The target is a serine-type endopeptidase inhibitor from fabids: MSSILLGINPSTAKICPQYCTDQAGYMTCPSSGNTQLSPSCNCCLAPAGCTLYRADGTSICTGT

The starting antibody Fv, numbered sequentially along each chain, is: VH: QVQLVQSGAEVKKPGASVKVSCKASGYTSTNEDINWVRQAPRQGLEWMGMIRPKNGTTRYAQKFKDRVTMTRDTSTSTVYMELSSLRSEDTAVYYCARLDMSDTISRLLYWGQGTLVTVSS VL: DIVMTQTPLSLSVTPGQPASISCRSSESLVDSRGRNFLYWYLHKPGQPPQLLIYLASNRESGVPDRFSGSGSGTDFTLKISRVEAEDVGVYYCMQLLQYPYTFGGGTKVEIK

Structure prediction before any mutation:
């Protein structure tokens, strides 16, 4: 009975609103370098360290 | 400036269906979520569901799940809400509403003018 | 589903006097970024609902400063410092954290 109970629990992921906005055109993460990824639906849903950008390259937010 | 324009009032008999349209203007994009809210006479506001025009994803309140269908036509920036098996209790004003999102703000700001649907025998 | 409970069901207010409306949610409305997904609307007959307050405490542009929102977590309040004739209508709280989105039962405000 397992590592799930030991402090870091993937199933206790962030509590975020469920809306999806079209403001973001792409996202980059530290693991992807400059590769443009499909953006998450909102800033809260962005994975830690990933940054959402508008299509024109203006940053919106960085996930925590 | 964003406007949501809904189709006109309808009178229906019990057991029929109604399809209400909601057309967005003022932007070239139709990808923001559209929510449907109704108010029956002497009742509160009630959320029915949403559609995400970008990909057609829907969520319905459990009360309406078996009777409501929401669809989109991205070429005309229009979404539709169809309610079937109408009952007298479905007499209400039906609103579409769009979230206006920024990096720190989430809210329903732009509302259609409302569509009265009357269900009577 | 998150249940939203408003009190009182109605208010009859002398013009120029304050009004206070309570909204309580069955679950916390706070997201992982610390924001409270609680919204206040005024609904007048013949008009769509009008947004007054977003994210618990932020006044929407064009809304008079006599309206203020406060609270966090599960307990929220809308205050009108001096009620005016155009403030008559039904006030609703709404949560936008999770589907299904839910409204409070409404508080009717009238002038006596």
């Amino acid at each position: 009975m397992s590592s799930i109970l030991l402090g870091i629990n993937p199933s206790t992921a962030k509590i975020c609103p469920q809306y999806c906005t079209d403001q973001a055109g792409y996202m980059t993460c530290p693991s992807s370098g400059n590769t443009q990824l499909s953006p998450s639906c909102n800033c809260c849903l962005a994975p830690a360290g990933c940054t959402l950008y508008r299509a024109d390259g203006t940053s919106i937010c960085t996930g925590t | 400036q964003v406007q949501l324009v809904q189709s006109g009032a309808e009178v229906k008999k019990p057991g029929a269906s109604v399809k209400v349209s909601c057309k967005a203007s003022g932007y070239t994009s139709t990808n923001e979520d559209i929510n449907w809210v109704r108010q029956a006479p002497r009742q509160g506001l009630e959320w029915m569901g949403m559609i995400r025009p970008k990909n057609g994803t829907t969520r319905y309140a459990q009360k309406f799940k078996d009777r409501v269908t929401m669809t989109r036509d991205t070429s005309t920036s229009t979404v539709y809400m169809e309610l079937s098996s109408l009952r007298s209790e479905d007499t209400a004003v039906y609103y579409c509403a769009r979230l206006d999102m920024s990096d720190t703000i989430s809210r329903l700001l732009y509302w259609g003018q409302g569509t009265l649907v009357t269900v009577s025998s | 589903d998150i249940v939203m409970t408003q009190t009182p069901l109605s208010l009859s207010v002398t013009p120029g006097q304050p009004a206070s409306i309570s909204c309580r949610s069955s679950e916390s409305l706070v997201d992982s970024r610390g924001r409270n997904f609680l919204y206040w609307y005024l609904h007048k007959p013949g008009q769509p609902p009008q947004l007054l307050i977003y994210l618990a405490s932020n006044r929407e542009s064009g809304v008079p400063d006599r309206f203020s929102g406060s609270g966090s977590g599960t307990d929220f309040t809308l205050k009108i410092s001096r009620v005016e004739a155009e403030d008559v209508g039904v006030y609703y709280c709404m949560q936008l954290l999770q589907y299904p989105y839910t409204f409070g039962g409404g508080t009717k405000v009238e002038i006596k």

Binding was never measured; all structures and outcomes here come from a structure prediction model.

The first step changes light Leu96 to Tyr in CDR-L3, where the leucine only grazes target Pro17. Computed binding is essentially unchanged, so the starting design remains the baseline. The tyrosine reaches target Tyr19, but this contact appears to add little.

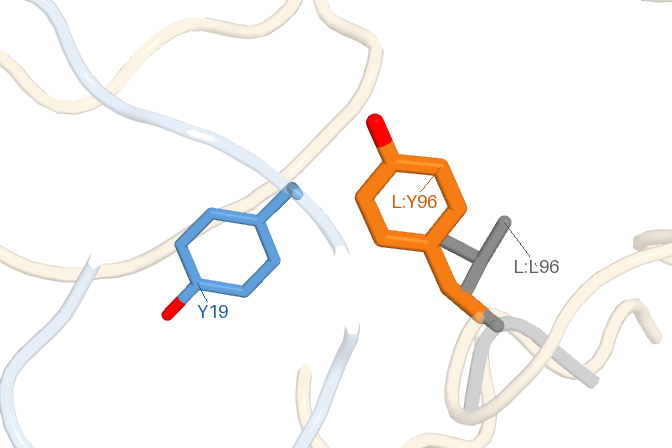
Light Leu96 to Tyr beside target Tyr19, with the old side chain gray, the new one orange and the target blue. In every panel, a dashed line is a polar contact in that particular model; the text counts only contacts that most of the models share.

Step 2 pairs heavy Arg52 to His (CDR-H2) with heavy Ser106 to Lys (CDR-H3). The arginine hydrogen-bonds to the target's Gln18 backbone and touches its Cys20; the serine lies against target Tyr19. The result is a large predicted loss. The model cannot place this variant reliably, leaving the cause open.

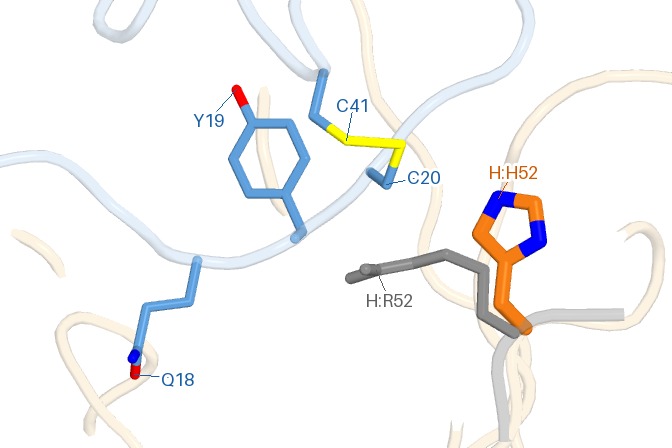
Heavy Arg52 to His, overlaid on the baseline pose near target Gln18, Tyr19 and Cys20.

Step 3 changes heavy Thr104 to Asp, at a CDR-H3 position with no consistent target contact. The variant is predicted to bind more tightly and becomes the baseline. The aspartate meets target Cys43, and heavy Asp103 gains a salt bridge to target Arg54, although heavy Arg52 loses its hydrogen bond. The substitution probably seats the loop better.

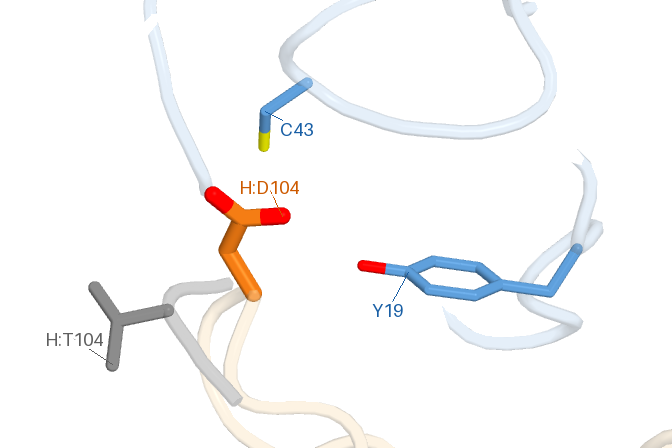
Heavy Thr104 to Asp, with target Tyr19 and Cys43.

Step 4 tries heavy Asp33 to Phe in CDR-H1, where the aspartate brushes target Tyr19 and Cys20. Computed binding drops sharply. No reliable binding geometry emerges, perhaps because the ring needs more room than the site offers.

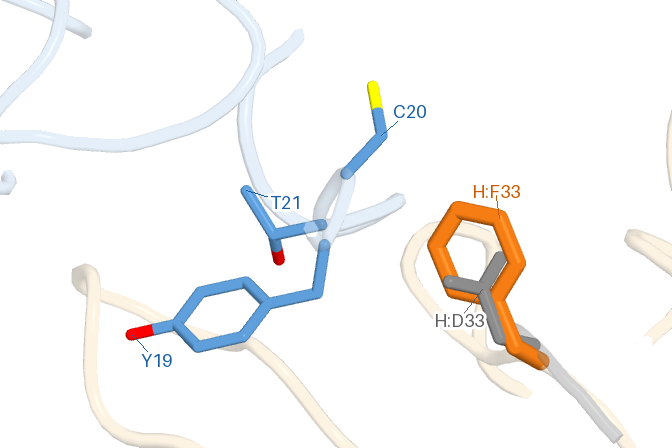
Heavy Asp33 to Phe, overlaid on the baseline pose near target Tyr19, Cys20 and Thr21.

Step 5 combines heavy Lys54 to His (CDR-H2) with light Ser32 to Arg (CDR-L1). The lysine forms a salt bridge with target Asp22; the serine touches target Lys14 and hydrogen-bonds to the target's Ile15 backbone. This variant is predicted to bind more weakly. The arginine adds contacts with target Cys16, Cys44 and Ala46, but the histidine disengages, and the lost salt bridge may outweigh them.

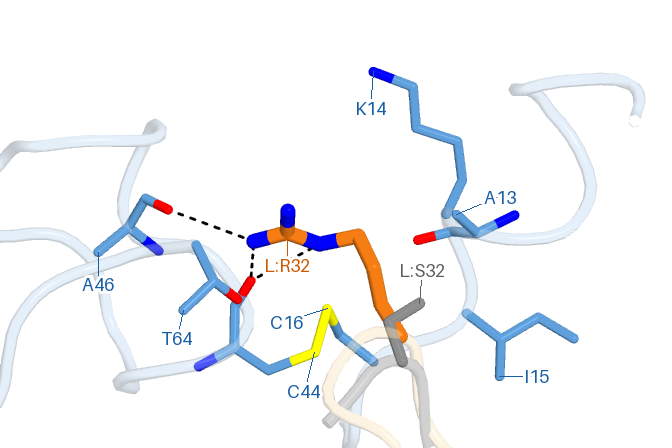
Light Ser32 to Arg, with target Lys14, Ile15, Cys16, Cys44 and Ala46.

In step 6, heavy Arg52 to Trp accompanies light Leu96 to Ile. The arginine rests on target Cys20, and the leucine skims target Pro17 and Tyr19. By the model, binding becomes much less likely. Tryptophan still meets target Cys20, but the antibody shifts and light Tyr99 loses its backbone hydrogen bond to target Gln18, suggesting that the bulky ring fits poorly.

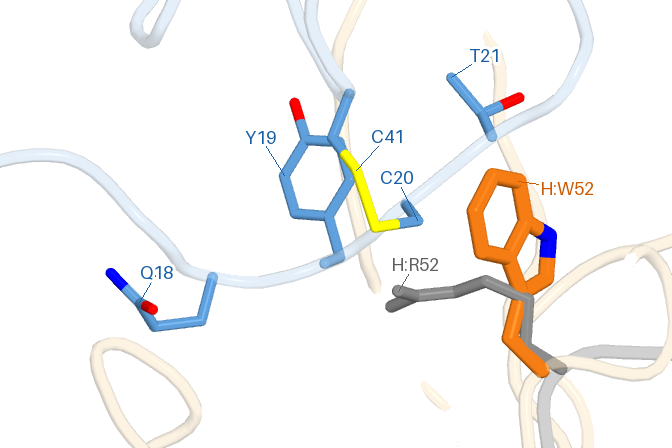
Heavy Arg52 to Trp, with target Gln18, Cys20 and Cys41.

Step 7 changes heavy Asn31 to Arg (CDR-H1) and light Gln98 to Thr (CDR-L3), replacing residues that touch target Asp22 and, faintly, target Gln18. Computed binding holds about level, and the baseline stays. Both contacts persist and heavy Arg52 regains its hydrogen bond, but the new arginine forms no salt bridge, which may limit its value.

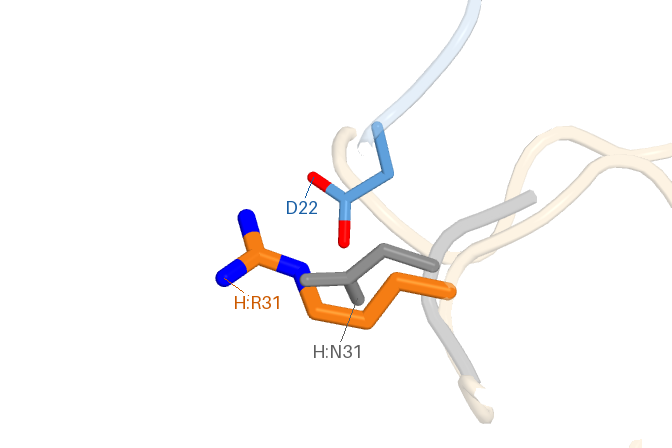
Heavy Asn31 to Arg, beside target Asp22.

Step 8 alters CDR-L1 with light Asp31 to Glu and light Arg33 to Asn. The aspartate lies against target Pro17 and Cys44, the arginine against target Cys43 and Cys44. A predicted loss follows. Both replacements leave the cysteines, and a hydrogen bond from the asparagine to target Thr64 apparently fails to compensate.

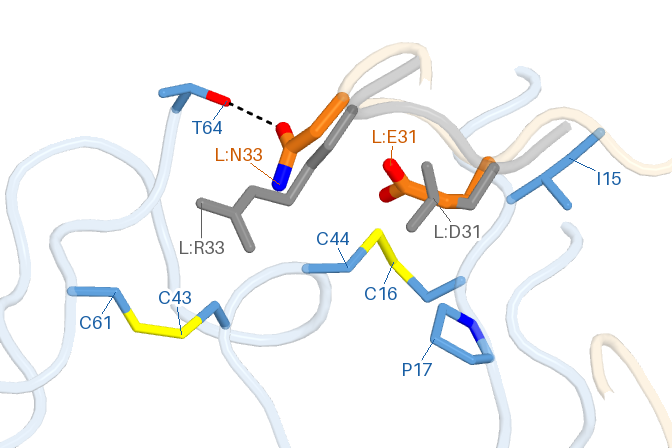
Light Asp31 to Glu and light Arg33 to Asn, with target Pro17, Cys43, Cys44 and Thr64.

Step 9 introduces heavy Arg52 to Ser and light Ser32 to Leu, at positions contacting target Cys20 and target Lys14 and Ile15, respectively. The variant is predicted to bind about as well as the baseline and is not kept. Heavy Ser52 makes no lasting contact, while the leucine keeps the main-chain bond and nestles against target Ile15, Cys16 and Cys44. Either the arginine is dispensable or the two effects cancel.

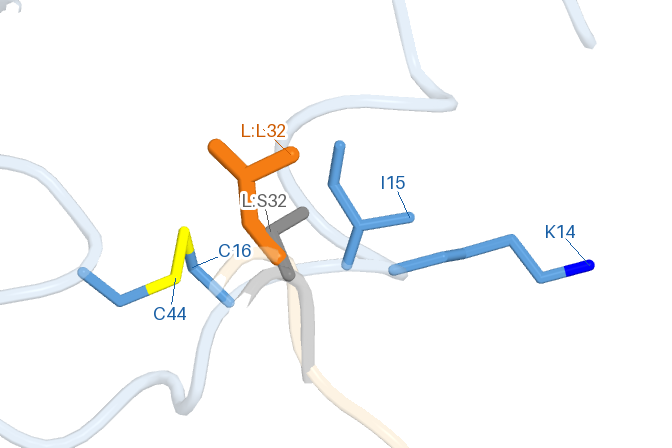
Light Ser32 to Leu, with target Lys14, Ile15, Cys16 and Cys44.

Step 10 joins heavy Glu32 to Asn (CDR-H1) with heavy Met101 to Ser (CDR-H3). The glutamate hydrogen-bonds to target Thr21 and Asp22; the methionine touches target Tyr19, Thr21 and Gln23. Computed binding goes up, and both substitutions enter the baseline. The asparagine retains only the target Asp22 contact, while the serine hydrogen-bonds along target Cys20, Thr21 and Asp22, and the heavy Asp104 backbone bonds to target Tyr19. A smaller, polar residue may let CDR-H3 settle closer, offsetting losses that include the heavy Lys54 salt bridge, though neither substitution is tested alone.

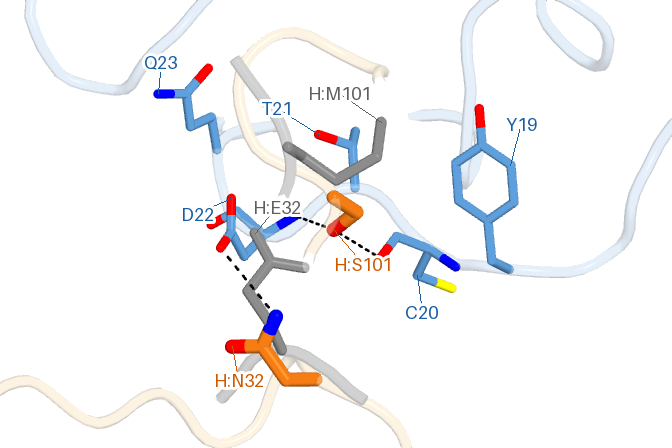
Heavy Met101 to Ser and heavy Glu32 to Asn, along target Tyr19 through Gln23.

Step 11 tests heavy Arg52 to Tyr with light Ser32 to Ile. The old side chains hydrogen-bond to the target backbone at Gln18 and Ile15, respectively. The variant is predicted to bind far more weakly. Both bonds disappear, the tyrosine leans on target Cys20 and Thr21, and heavy Ser101 loses contact with target Tyr19. Together with steps 2 and 6, this suggests that rings suit heavy position 52 poorly, although each comes with a second substitution.

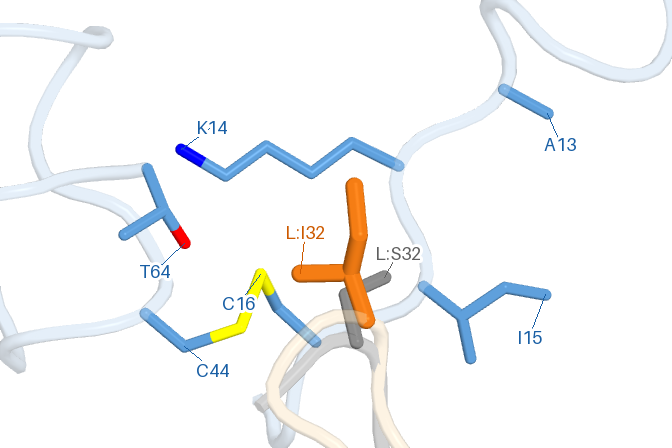
Light Ser32 to Ile, with target Lys14, Ile15 and Cys16.

Step 12 returns heavy Asn32 to Glu and changes heavy Ser106 to Pro; the outgoing residues touch target Asp22 and Tyr19, respectively. The pair gives a predicted gain and is carried forward. Glutamate again hydrogen-bonds to the target's Asp22 backbone, and heavy Ser101 trades two bonds to the target backbone for one to target Thr21. Proline stays against target Tyr19 and may stiffen CDR-H3, but its share cannot be separated.

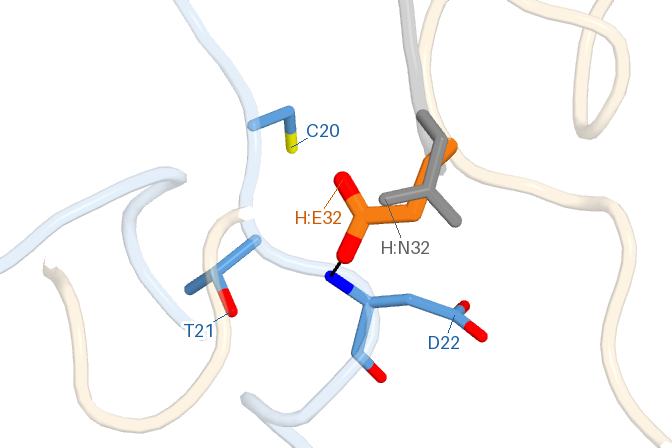
Heavy Asn32 to Glu, with target Cys20, Thr21 and Asp22.

Step 13 reverses two charges, heavy Glu32 to Lys and heavy Asp104 to Lys. The glutamate engages target Asp22, while the aspartate now hydrogen-bonds to target Tyr19 and Cys43 and touches target Asn42. By the model, this variant is less likely to bind. Heavy Lys32 forms a salt bridge with target Asp22, but heavy Lys104 turns to target Ile60, and abandoning the aspartate's network probably costs more.

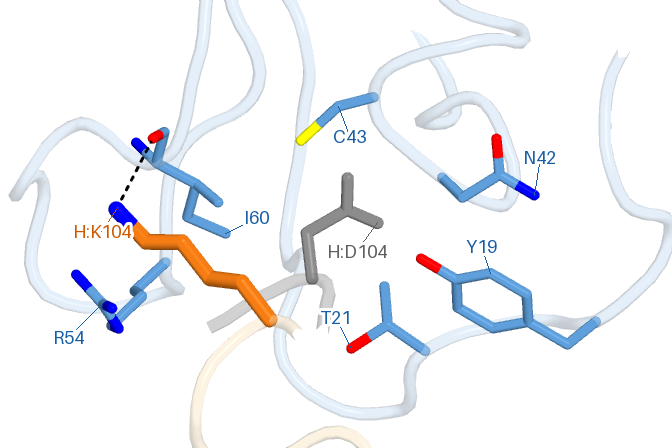
Heavy Asp104 to Lys, with target Tyr19, Asn42, Cys43 and Ile60.

Step 14 couples heavy Asp104 to Trp, within that same network, with light Asp31 to Phe, which replaces a residue touching target Pro17 and Cys44. Computed binding falls steeply. Phenylalanine keeps those contacts and tryptophan spreads over target Thr21, Gln23, Asn42, Cys43 and Ile60, but the antibody is displaced. Aromatic bulk seems a poor replacement for well-placed hydrogen bonds.

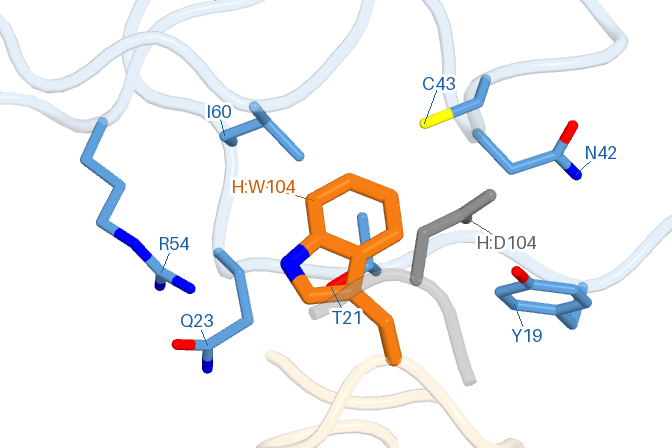
Heavy Asp104 to Trp, with target Thr21, Gln23, Asn42, Cys43 and Ile60.

Step 15 changes heavy Ser101 to Asn, where the serine touches target Tyr19 and hydrogen-bonds twice to target Thr21. The outcome is a predicted loss. Asparagine keeps the side-chain bond but loses the backbone one, and heavy Asp104 loses its backbone bond to target Tyr19. As with methionine, the larger side chain may hold the loop away.

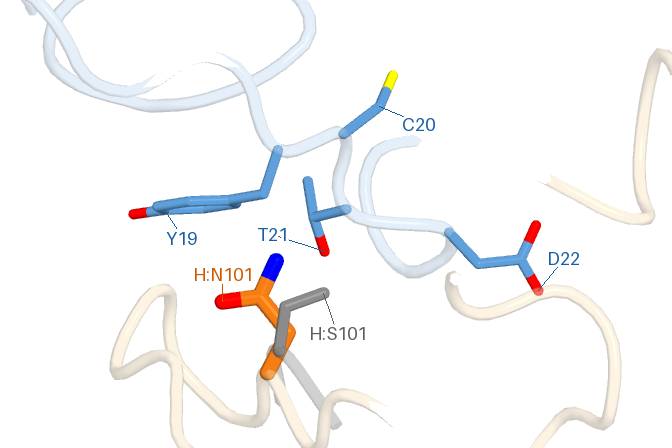
Heavy Ser101 to Asn, with target Tyr19 and Thr21.

Step 16 combines light Arg35 to Met (CDR-L1) with light Leu97 to Pro (CDR-L3). The arginine hydrogen-bonds to target Tyr19, and the leucine covers target Ile15 and Pro17. Much weaker binding is predicted. Proline gains a backbone bond to target Gln18 but leaves target Ile15, and methionine makes no stable contact. Heavy Ser101 and Asp104 also lose interactions with target Tyr19, so a loosened hold on that ring is a plausible cause.

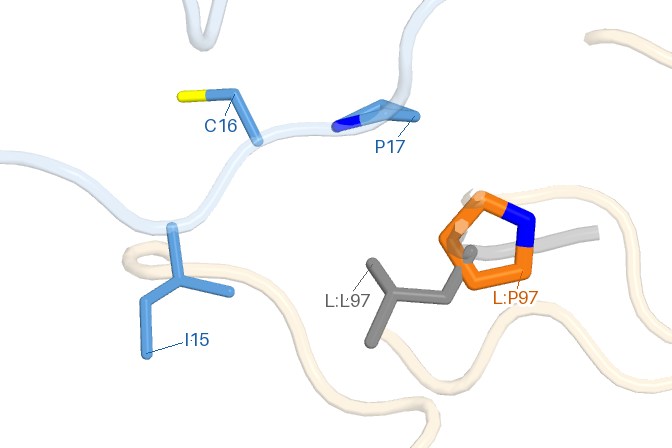
Light Leu97 to Pro, with target Ile15, Cys16 and Pro17.

The best design comes from step 12 and is predicted to bind far more tightly than the start. It carries heavy Met101 to Ser, Thr104 to Asp and Ser106 to Pro: VH: QVQLVQSGAEVKKPGASVKVSCKASGYTSTNEDINWVRQAPRQGLEWMGMIRPKNGTTRYAQKFKDRVTMTRDTSTSTVYMELSSLRSEDTAVYYCARLDSSDDIPRLLYWGQGTLVTVSS VL: DIVMTQTPLSLSVTPGQPASISCRSSESLVDSRGRNFLYWYLHKPGQPPQLLIYLASNRESGVPDRFSGSGSGTDFTLKISRVEAEDVGVYYCMQLLQYPYTFGGGTKVEIK

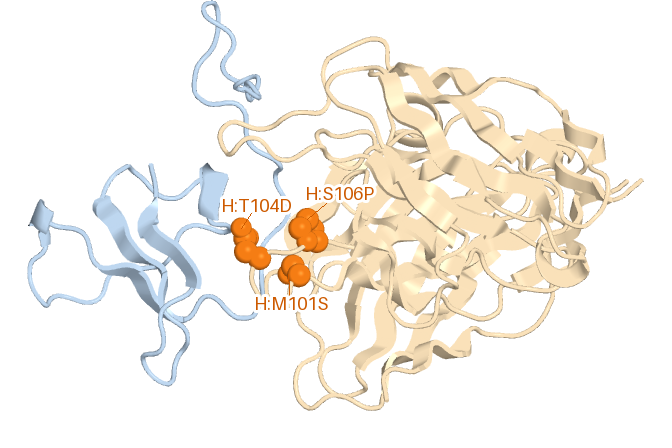
The final complex, with the target pale blue, the antibody pale orange and the substituted side chains as orange spheres.

The predictions favor a binder that surrounds target Tyr19 and hydrogen-bonds along its loop. Heavy Leu99, heavy Pro106 and light Phe37 give the ring nonpolar surfaces, while heavy Asp104 and light Arg35 supply polar partners. CDR-H3 does best with short polar side chains: heavy Ser101 at target Thr21, heavy Asp103 opposite target Arg54 and heavy Asp104 beside target Cys43. On the flanks, heavy Glu32 holds the target's Asp22 backbone, light Ser32 holds its Ile15 backbone, and light Asp31, Arg33 and Leu97 together cover target Pro17, Cys43 and Cys44. The model disfavors rings at heavy positions 33 and 52, larger residues at heavy 101 and 104, and removal of the light-chain arginines at 33 and 35, although much of that evidence comes from paired substitutions.